The target was the carbon storage regulator from the Stutzerimonas stutzeri group.

Target sequence: MGKLLINRNRGQRVRLGVAEGHDPAELIRQLMTEGIWIEGEWVEARGQFRLVIEAPDGVQVLREELLANVR

Starting binder: DNAASKSLSPEARAKLKGVSAEDRRELRDILRAHAERAERDPNYRGGVSVILEVPKAVFEDPELFRQFLRFLRRQLGHPRNPIASLEIRVVDQ

Predicted starting complex, target first:
Amino acid sequence: MGKLLINRNRGQRVRLGVAEGHDPAELIRQLMTEGIWIEGEWVEARGQFRLVIEAPDGVQVLREELLANVR
Amino acid sequence: DNAASKSLSPEARAKLKGVSAEDRRELRDILRAHAERAERDPNYRGGVSVILEVPKAVFEDPELFRQFLRFLRRQLGHPRNPIASLEIRVVDQ
């Protein structure tokens, strides 16, 4: 389980994907066993959501905008 | 249902045609309930938008799909769920 802290503007998205080469059945088993834990709050001083994301190793967490610049 | 349709990419909607009518209905019910909750929450300022990429194999195996539905129900029904907007996309695995 990894932990990631990210900030998002209103309307920006987080992408939760499958780690390369990960077995789909194992992914679902991890999701059911470990879960994905997303906590967040609006941070008024920054005008952003602050997110803490904990996800199984088979889940890749990315900022949505990275897809536009990375293949 | 418009709310459920906005939560599913075109590819995901196409894959759902191969899923049992019962399981497809359950998915749409989960997504609709979440969308209605997200709209009605009076303190809904901390919500996040999430793209959930699901391997196509999950749509093709009924047991995997039902487990995925249980996951969604738990996550989206959680009292502290921060997800305001969800889009389910299918990825080629």

All structures and binding outcomes here were computed, and none was measured in an experiment.

## Trial 1: Leu52, Glu53 and Gln75

The first trial combined Leu52→Ile and Glu53→Tyr, in the binder's first strand, with Gln75→Val in its sixth helix. Leu52 and Gln75 only grazed target Leu16 and Ile36, respectively. Glu53 formed a salt bridge with target Arg15, lay against Gly17 and shared a backbone hydrogen bond with Leu16.

Against the target, this form was predicted to perform far worse than the starting design, which remained the parent, the design on which further swaps were made. The variant could not be placed reliably on the target. Losing the salt bridge is a plausible cause, though the swaps were not tested separately.

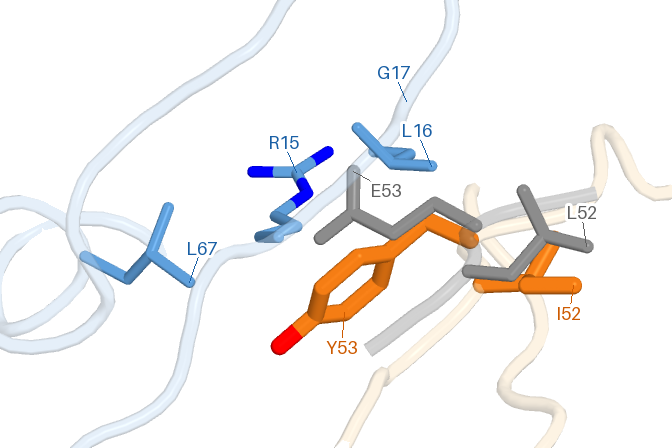
Glu53→Tyr and Leu52→Ile, with old side chains in gray, new ones in orange, and target Arg15, Leu16, Gly17 and Leu67 in blue. Each close-up shows one of several predicted models, with close polar atoms joined by dashes; the text counts only contacts that most of the models share.

## Trial 2: Gln93

Gln93→Glu changed the binder's last residue, which brushed target Val18, Gly21 and Pro24. Computed binding was weaker, and the parent stayed. Glu93 kept only a faint contact with Pro24, perhaps because a charged group favors water over this largely nonpolar patch.

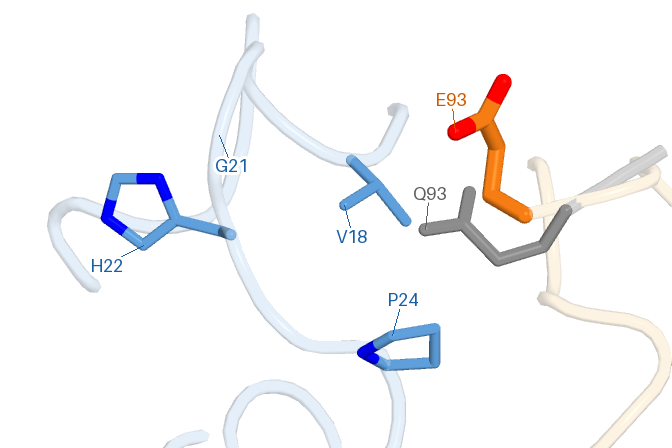
Gln93→Glu beside target Val18, Gly21, His22 and Pro24.

## Trial 3: Gly46

Gly46→Val added a side chain in the binder's fourth helix, where glycine just reached target Phe49. The swap was about neutral for predicted affinity and was not kept. Valine also only skimmed Phe49, so its extra carbons apparently buried little surface.

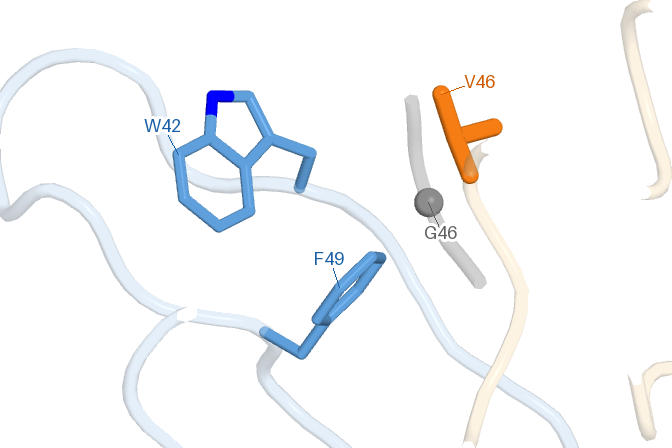
Gly46→Val near target Trp42 and Phe49.

## Trial 4: Pro55, Ala57 and Gln67

Pro55→Ser, Ala57→Trp and Gln67→Leu came together. Pro55, in the binder's first strand, nestled against target Val18, Pro24 and Leu27, while the helical Ala57 and Gln67 met target Pro24 and Ile28, respectively.

This form fared far worse than the parent in the prediction and was dropped. No dependable bound arrangement emerged. Serine may have given up proline's rigidity and nonpolar packing, or tryptophan may have been too bulky.

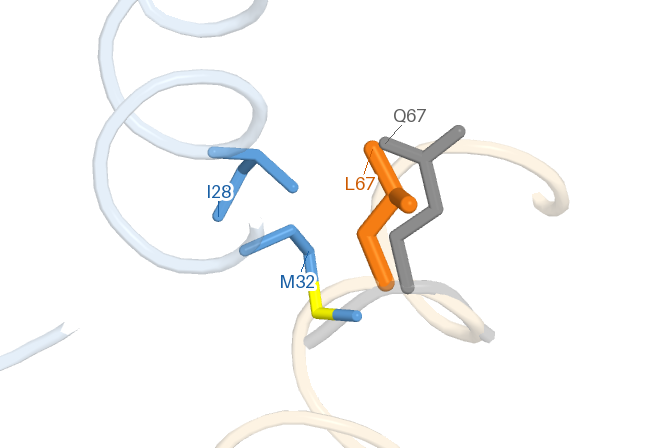
Gln67→Leu near target Ile28 and Met32, with the variant laid onto the parent's pose.

## Trial 5: Asn81

Asn81→Ser shortened a binder loop residue that had no consistent contact with the target. Computed binding was tighter, and the variant became the parent. Ser81 lightly touched target Ile36 and Ile38, and binder Gln75 now rested against Ile36. Removing asparagine may have let the loop and its neighboring helix settle onto this hydrophobic surface.

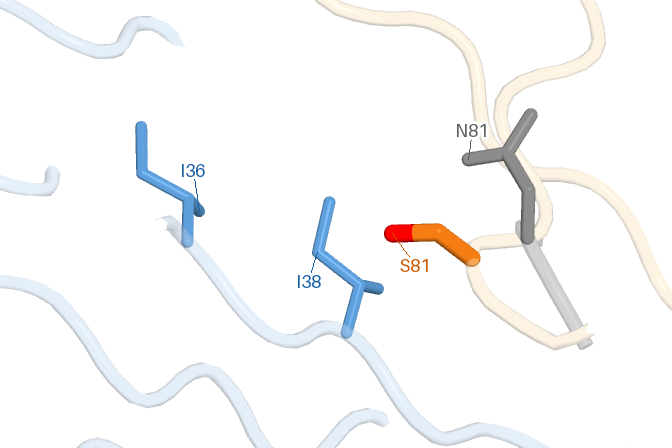
Asn81→Ser beside target Ile36 and Ile38.

## Trial 6: Glu53

Glu53→Gly removed the side chain that paired with target Arg15, at a strand position also contacting target Leu16 and Gly17. The swap sharply reduced predicted affinity and was discarded. The binder's position on the target became uncertain. Glycine offers no charge and tends to destabilize strands, so both the salt bridge and the backbone pairing may have suffered.

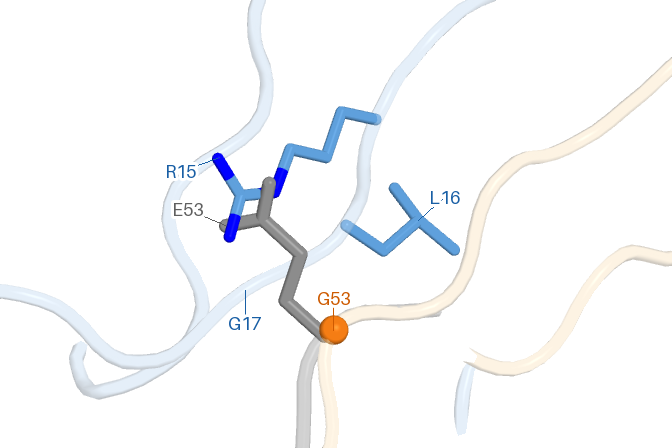
Glu53→Gly opposite target Arg15, Leu16 and Gly17.

## Trial 7: Leu64 and Glu87

This trial paired Leu64→Ile with Glu87→Met. Leu64, in the binder's sixth helix, pressed against target Ala25 and Ile28, and Glu87, in its second strand, made a salt bridge with target Arg13.

The modeled variant performed far worse than the parent and was set aside. Its placement was too uncertain to read contacts from. Methionine cannot make the salt bridge, and isoleucine's branching near the backbone suits a helix less well than leucine's shape, so either could have contributed.

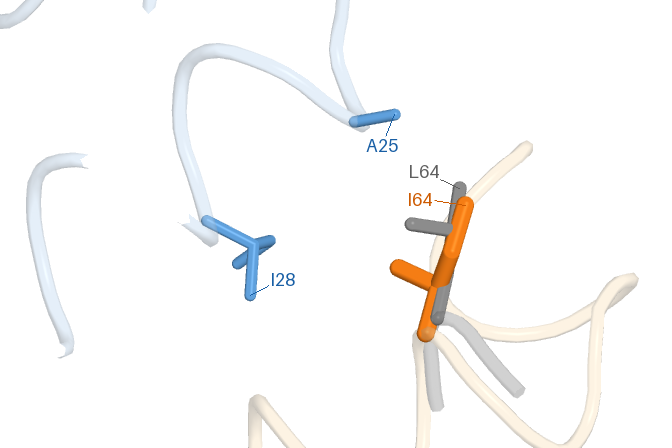
Leu64→Ile near target Ala25 and Ile28.

## Trial 8: His78

His78→Asn replaced a binder loop residue that leaned on target Trp37. The computation gave tighter binding, and Asn78 joined Ser81 in the parent. Asparagine hardly reached Trp37, but binder Arg80 now lay against it. Removing histidine may have made room for arginine, whose long chain and flat, charged tip suit an aromatic ring.

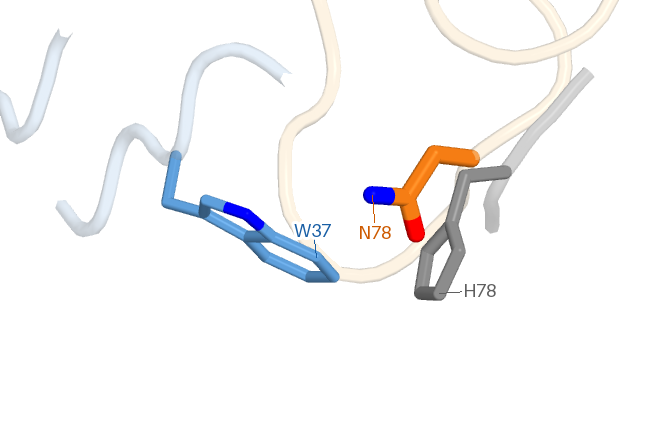
His78→Asn beside target Trp37.

## Trial 9: Val50, Arg70 and Arg74

The swaps were Val50→Ser, Arg70→Leu and Arg74→Tyr. Val50, in the first strand, sat against target Leu16. Both arginines reached from the sixth helix to target Met32, and Arg74 also hydrogen-bonded to its backbone.

Together they reduced predicted affinity, so the parent was retained. Leu70 still met Met32, but Tyr74 had no lasting target contact. Ser50 only grazed target Arg13, Val14 and Leu16, and binder Ile51 lost its packing against target Arg15. Poorer nonpolar contact along the strand and the missing hydrogen bond are both plausible costs.

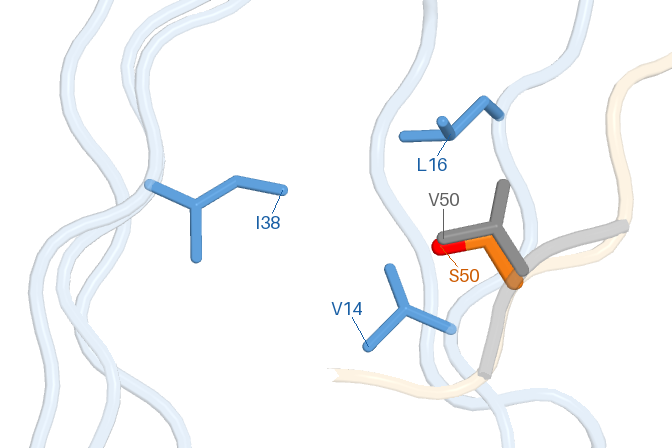
Val50→Ser near target Val14, Leu16 and Ile38.

## Trial 10: Arg70 and Arg89

Arg70→Thr was combined with Arg89→His. Arg70 touched target Met32, while Arg89, in the binder's second strand, sat near the like charge of target Arg13.

Computed binding was much weaker, and neither swap was kept. Thr70 still touched Met32, and His89 made no stable contact. Binder Pro82 gained contact with target Ile38, but binder Val48 lost target Val14 and Ile38, and binder Phe71 lost Met32. Any relief from charge repulsion seems to have been outweighed by looser packing elsewhere.

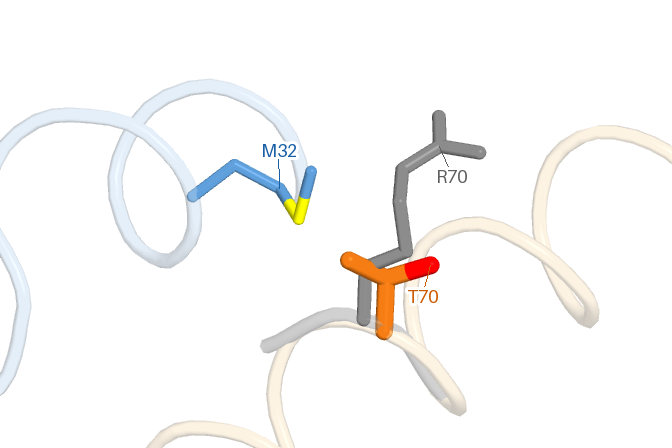
Arg70→Thr beside target Met32.

## Trial 11: Ser49

Ser49→Arg lengthened a first-strand residue that touched target Arg13 and paired with the backbone of Val14. Against the target, this form was predicted to do worse than the parent, and it was not carried forward.

Arg49 kept those contacts and added packing and a hydrogen bond at target Gly11, but brought its positive charge close to Arg13. Binder Pro82 gained target Ile38, while binder Val48, Phe71 and Arg80 lost target Val14, Met32 and Trp37, respectively. In this setting, repulsion and lost packing may have outweighed the gains.

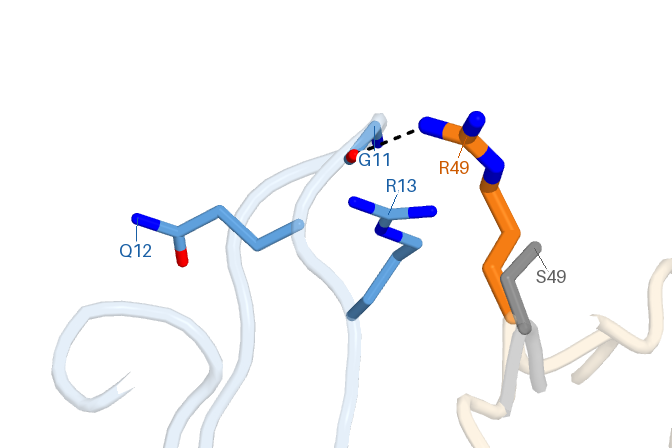
Ser49→Arg alongside target Gly11, Gln12 and Arg13.

## Trial 12: Gln67 and Arg74

Gln67→Val and Arg74→Pro both fell in the sixth helix, where Gln67 met target Ile28 and Arg74 packed against and hydrogen-bonded to target Met32. The pair greatly reduced predicted affinity and was dropped. Modeling found no trustworthy complex. Proline is the natural suspect because it disrupts helices and cannot donate that hydrogen bond, though valine is also a poor helix former.

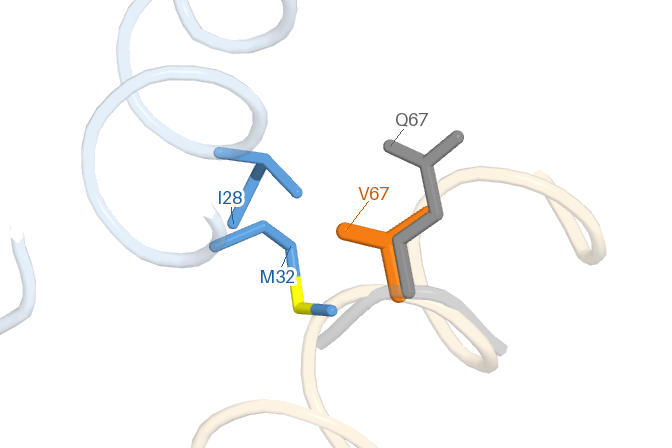
Gln67→Val near target Ile28 and Met32.

## Trial 13: Arg70, Phe71 and Arg80

This trial made Arg70→Met, Phe71→Tyr and Arg80→Lys. In the sixth helix, Arg70 touched target Met32 and Phe71 sat among target Leu31, Met32 and Ile36. In the loop, Arg80 lay on target Trp37.

The variant was predicted to perform far worse than the parent, which stayed. Met70 held on to Met32, but Tyr71 retained only Leu31, and Lys80 had no steady partner. Binder Gln75 lost target Ile36, and binder Ser81 lost a hydrogen bond to the backbone of target Ile38, although its neighbor Pro82 gained contact there. Tyrosine's hydroxyl may fit poorly among nonpolar residues, and lysine lacks arginine's flat stacking group.

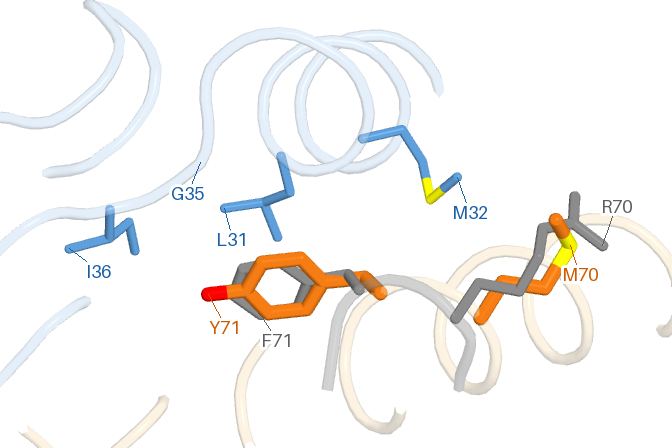
Phe71→Tyr and Arg70→Met with target Leu31, Met32, Gly35 and Ile36.

## Trial 14: Tyr44

Tyr44→Ile altered a fourth-helix residue with no regular target contact. Computed binding was essentially unaltered, and the parent was kept. Ile44 also stayed clear of the target, which probably explains the result. At target Trp37, binder Asn78 took over the contact from Arg80.

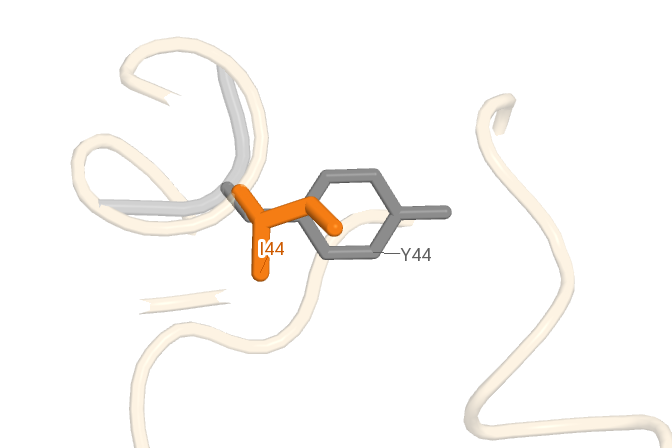
Tyr44→Ile, with no target residue close enough to be drawn.

## Trial 15: Gly46, Ser49 and Val50

Gly46→Arg, Ser49→Arg and Val50→Leu were made together. Gly46 skimmed target Phe49, Ser49 contacted target Arg13 and Val14, and Val50 rested on target Leu16.

The combination enhanced predicted affinity and became the parent. Arg46 still only brushed Phe49. Arg49 lay along target Gly11 and Arg13 and kept the backbone pairing, this time without the close approach of like charges. Leu50 reached both Val14 and Leu16.

Since Ser49→Arg alone had hurt the same parent, its effect apparently depended on its companions or was outweighed by them. Fuller hydrophobic packing by leucine is an appealing explanation, but no variant isolated it.

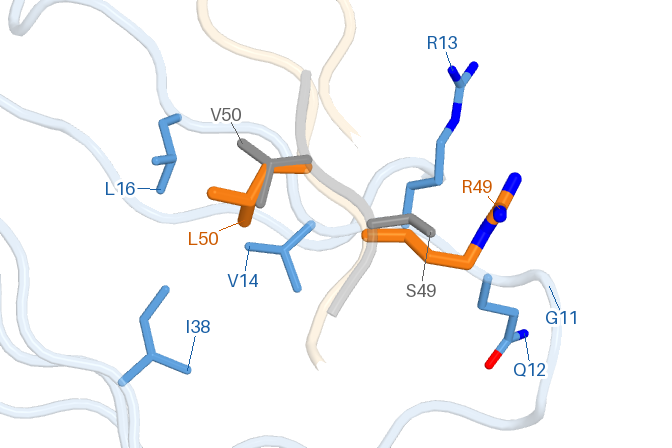
Ser49→Arg and Val50→Leu with target Gly11, Gln12, Arg13, Val14, Leu16 and Ile38.

## Trial 16: Ile51

Ile51→Met changed a first-strand residue that touched target Arg13, Arg15 and Glu64 and paired with the backbones of Val14 and Leu16. The methionine form did worse than the parent in the prediction and was discarded. The backbone bonds survived, but the Glu64 contact disappeared, and binder Arg49 lost target Gly11. Isoleucine's branched shape probably supported the strand better than flexible methionine.

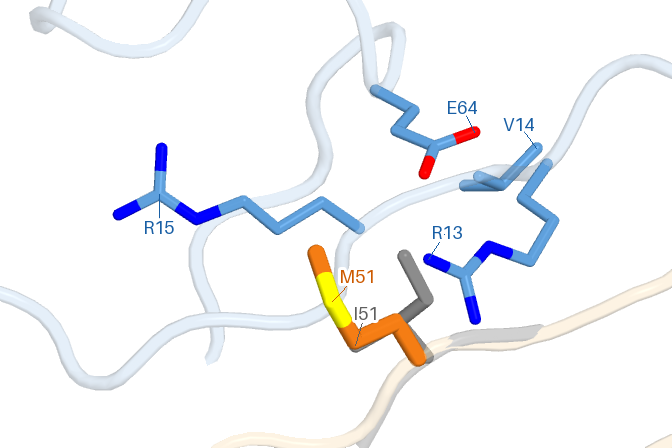
Ile51→Met among target Arg13, Val14, Arg15 and Glu64.

## Trial 17: Glu53

Glu53→Leu put a nonpolar side chain where glutamate bridged to target Arg15 and contacted Leu16 and Gly17. Computed binding was far weaker, and the parent stood. No convincing binding geometry was found. Leucine supplied the bulk that glycine lacked, yet fared like glycine and the tyrosine-containing variant, suggesting that the negative charge was what mattered.

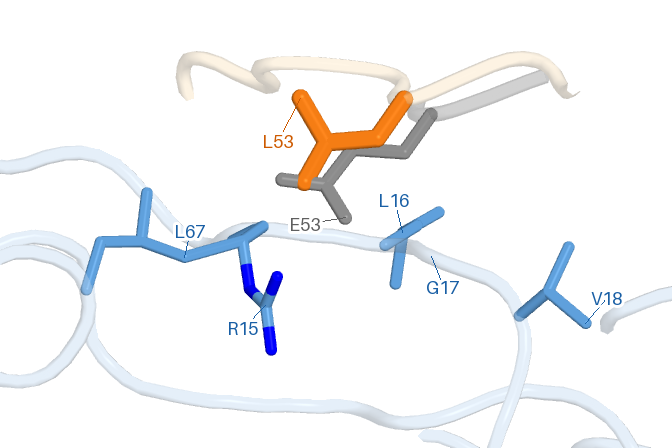
Glu53→Leu near target Arg15, Leu16, Gly17, Val18 and Leu67.

## Trial 18: Arg46 and Ser81

Arg46→Ile was paired with Ser81→Ile. Arg46 grazed target Phe49, while Ser81 sat against target Ile38 and hydrogen-bonded to its backbone.

The swaps enhanced predicted affinity and were kept. Ile46 met target Trp42, and Ile81 traded the hydrogen bond for packing across target Ile38, Glu39 and Phe49. Binder Arg80 gained a salt bridge with Glu39, and binder Leu50 reached Ile38. In exchange, binder Val48 and Leu50 lost target Val14, and binder Phe71 lost target Met32. Covering more hydrophobic surface and adding the salt bridge probably helped, though neither swap can be credited alone.

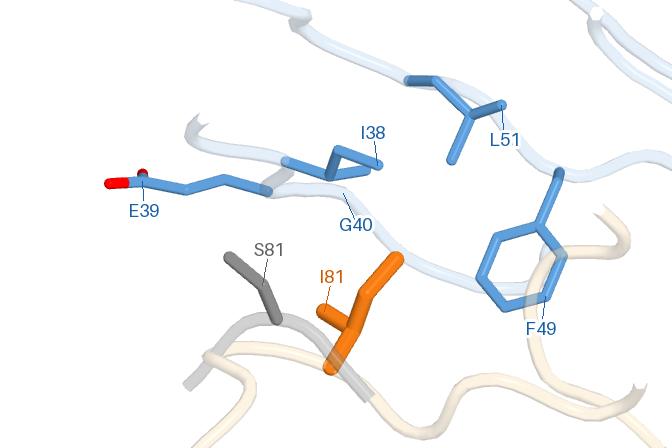
Ser81→Ile with target Ile38, Glu39, Gly40, Phe49 and Leu51, with the old binder laid onto the new pose.

## The final design

The design from trial 18 was the best overall, with a confidently modeled interface and far better predicted binding than the start. Its net changes were Gly46→Ile, Ser49→Arg, Val50→Leu, His78→Asn and Asn81→Ile.

Final binder: DNAASKSLSPEARAKLKGVSAEDRRELRDILRAHAERAERDPNYRIGVRLILEVPKAVFEDPELFRQFLRFLRRQLGNPRIPIASLEIRVVDQ

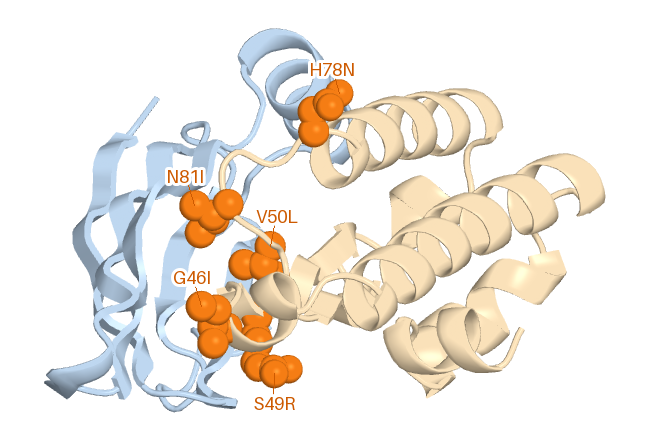
The final complex, with the target in pale blue, the binder in pale orange and side chains that differ from the start as orange spheres.

## What this target wants

The predictions favor a binder strand that pairs with the backbone of target Val14 and Leu16 through binder positions 49, 51 and 53. Glutamate at 53, facing target Arg15, is the clearest preference, and isoleucine is preferred over methionine at 51. Nonpolar residues at 48 and 50 and a salt bridge from Glu87 to target Arg13 complete this region, on less direct evidence.

They also favor nonpolar cover for the target helix from Pro24 to Met32, supplied by binder Pro55, Ala57, Val58, Leu64, Phe68 and Phe71, with Arg74 adding a hydrogen bond. The gains came with larger hydrophobic side chains at binder positions 46, 50 and 81, and with loop changes that brought Arg80 onto target Trp37 and Glu39.

The predictions argue against removing the charge at binder position 53, placing glutamate at 93 or introducing Arg49 on its own. Combined swaps further suggest avoiding proline in the sixth helix and hydroxyl groups at the nonpolar positions 50, 55 and 71.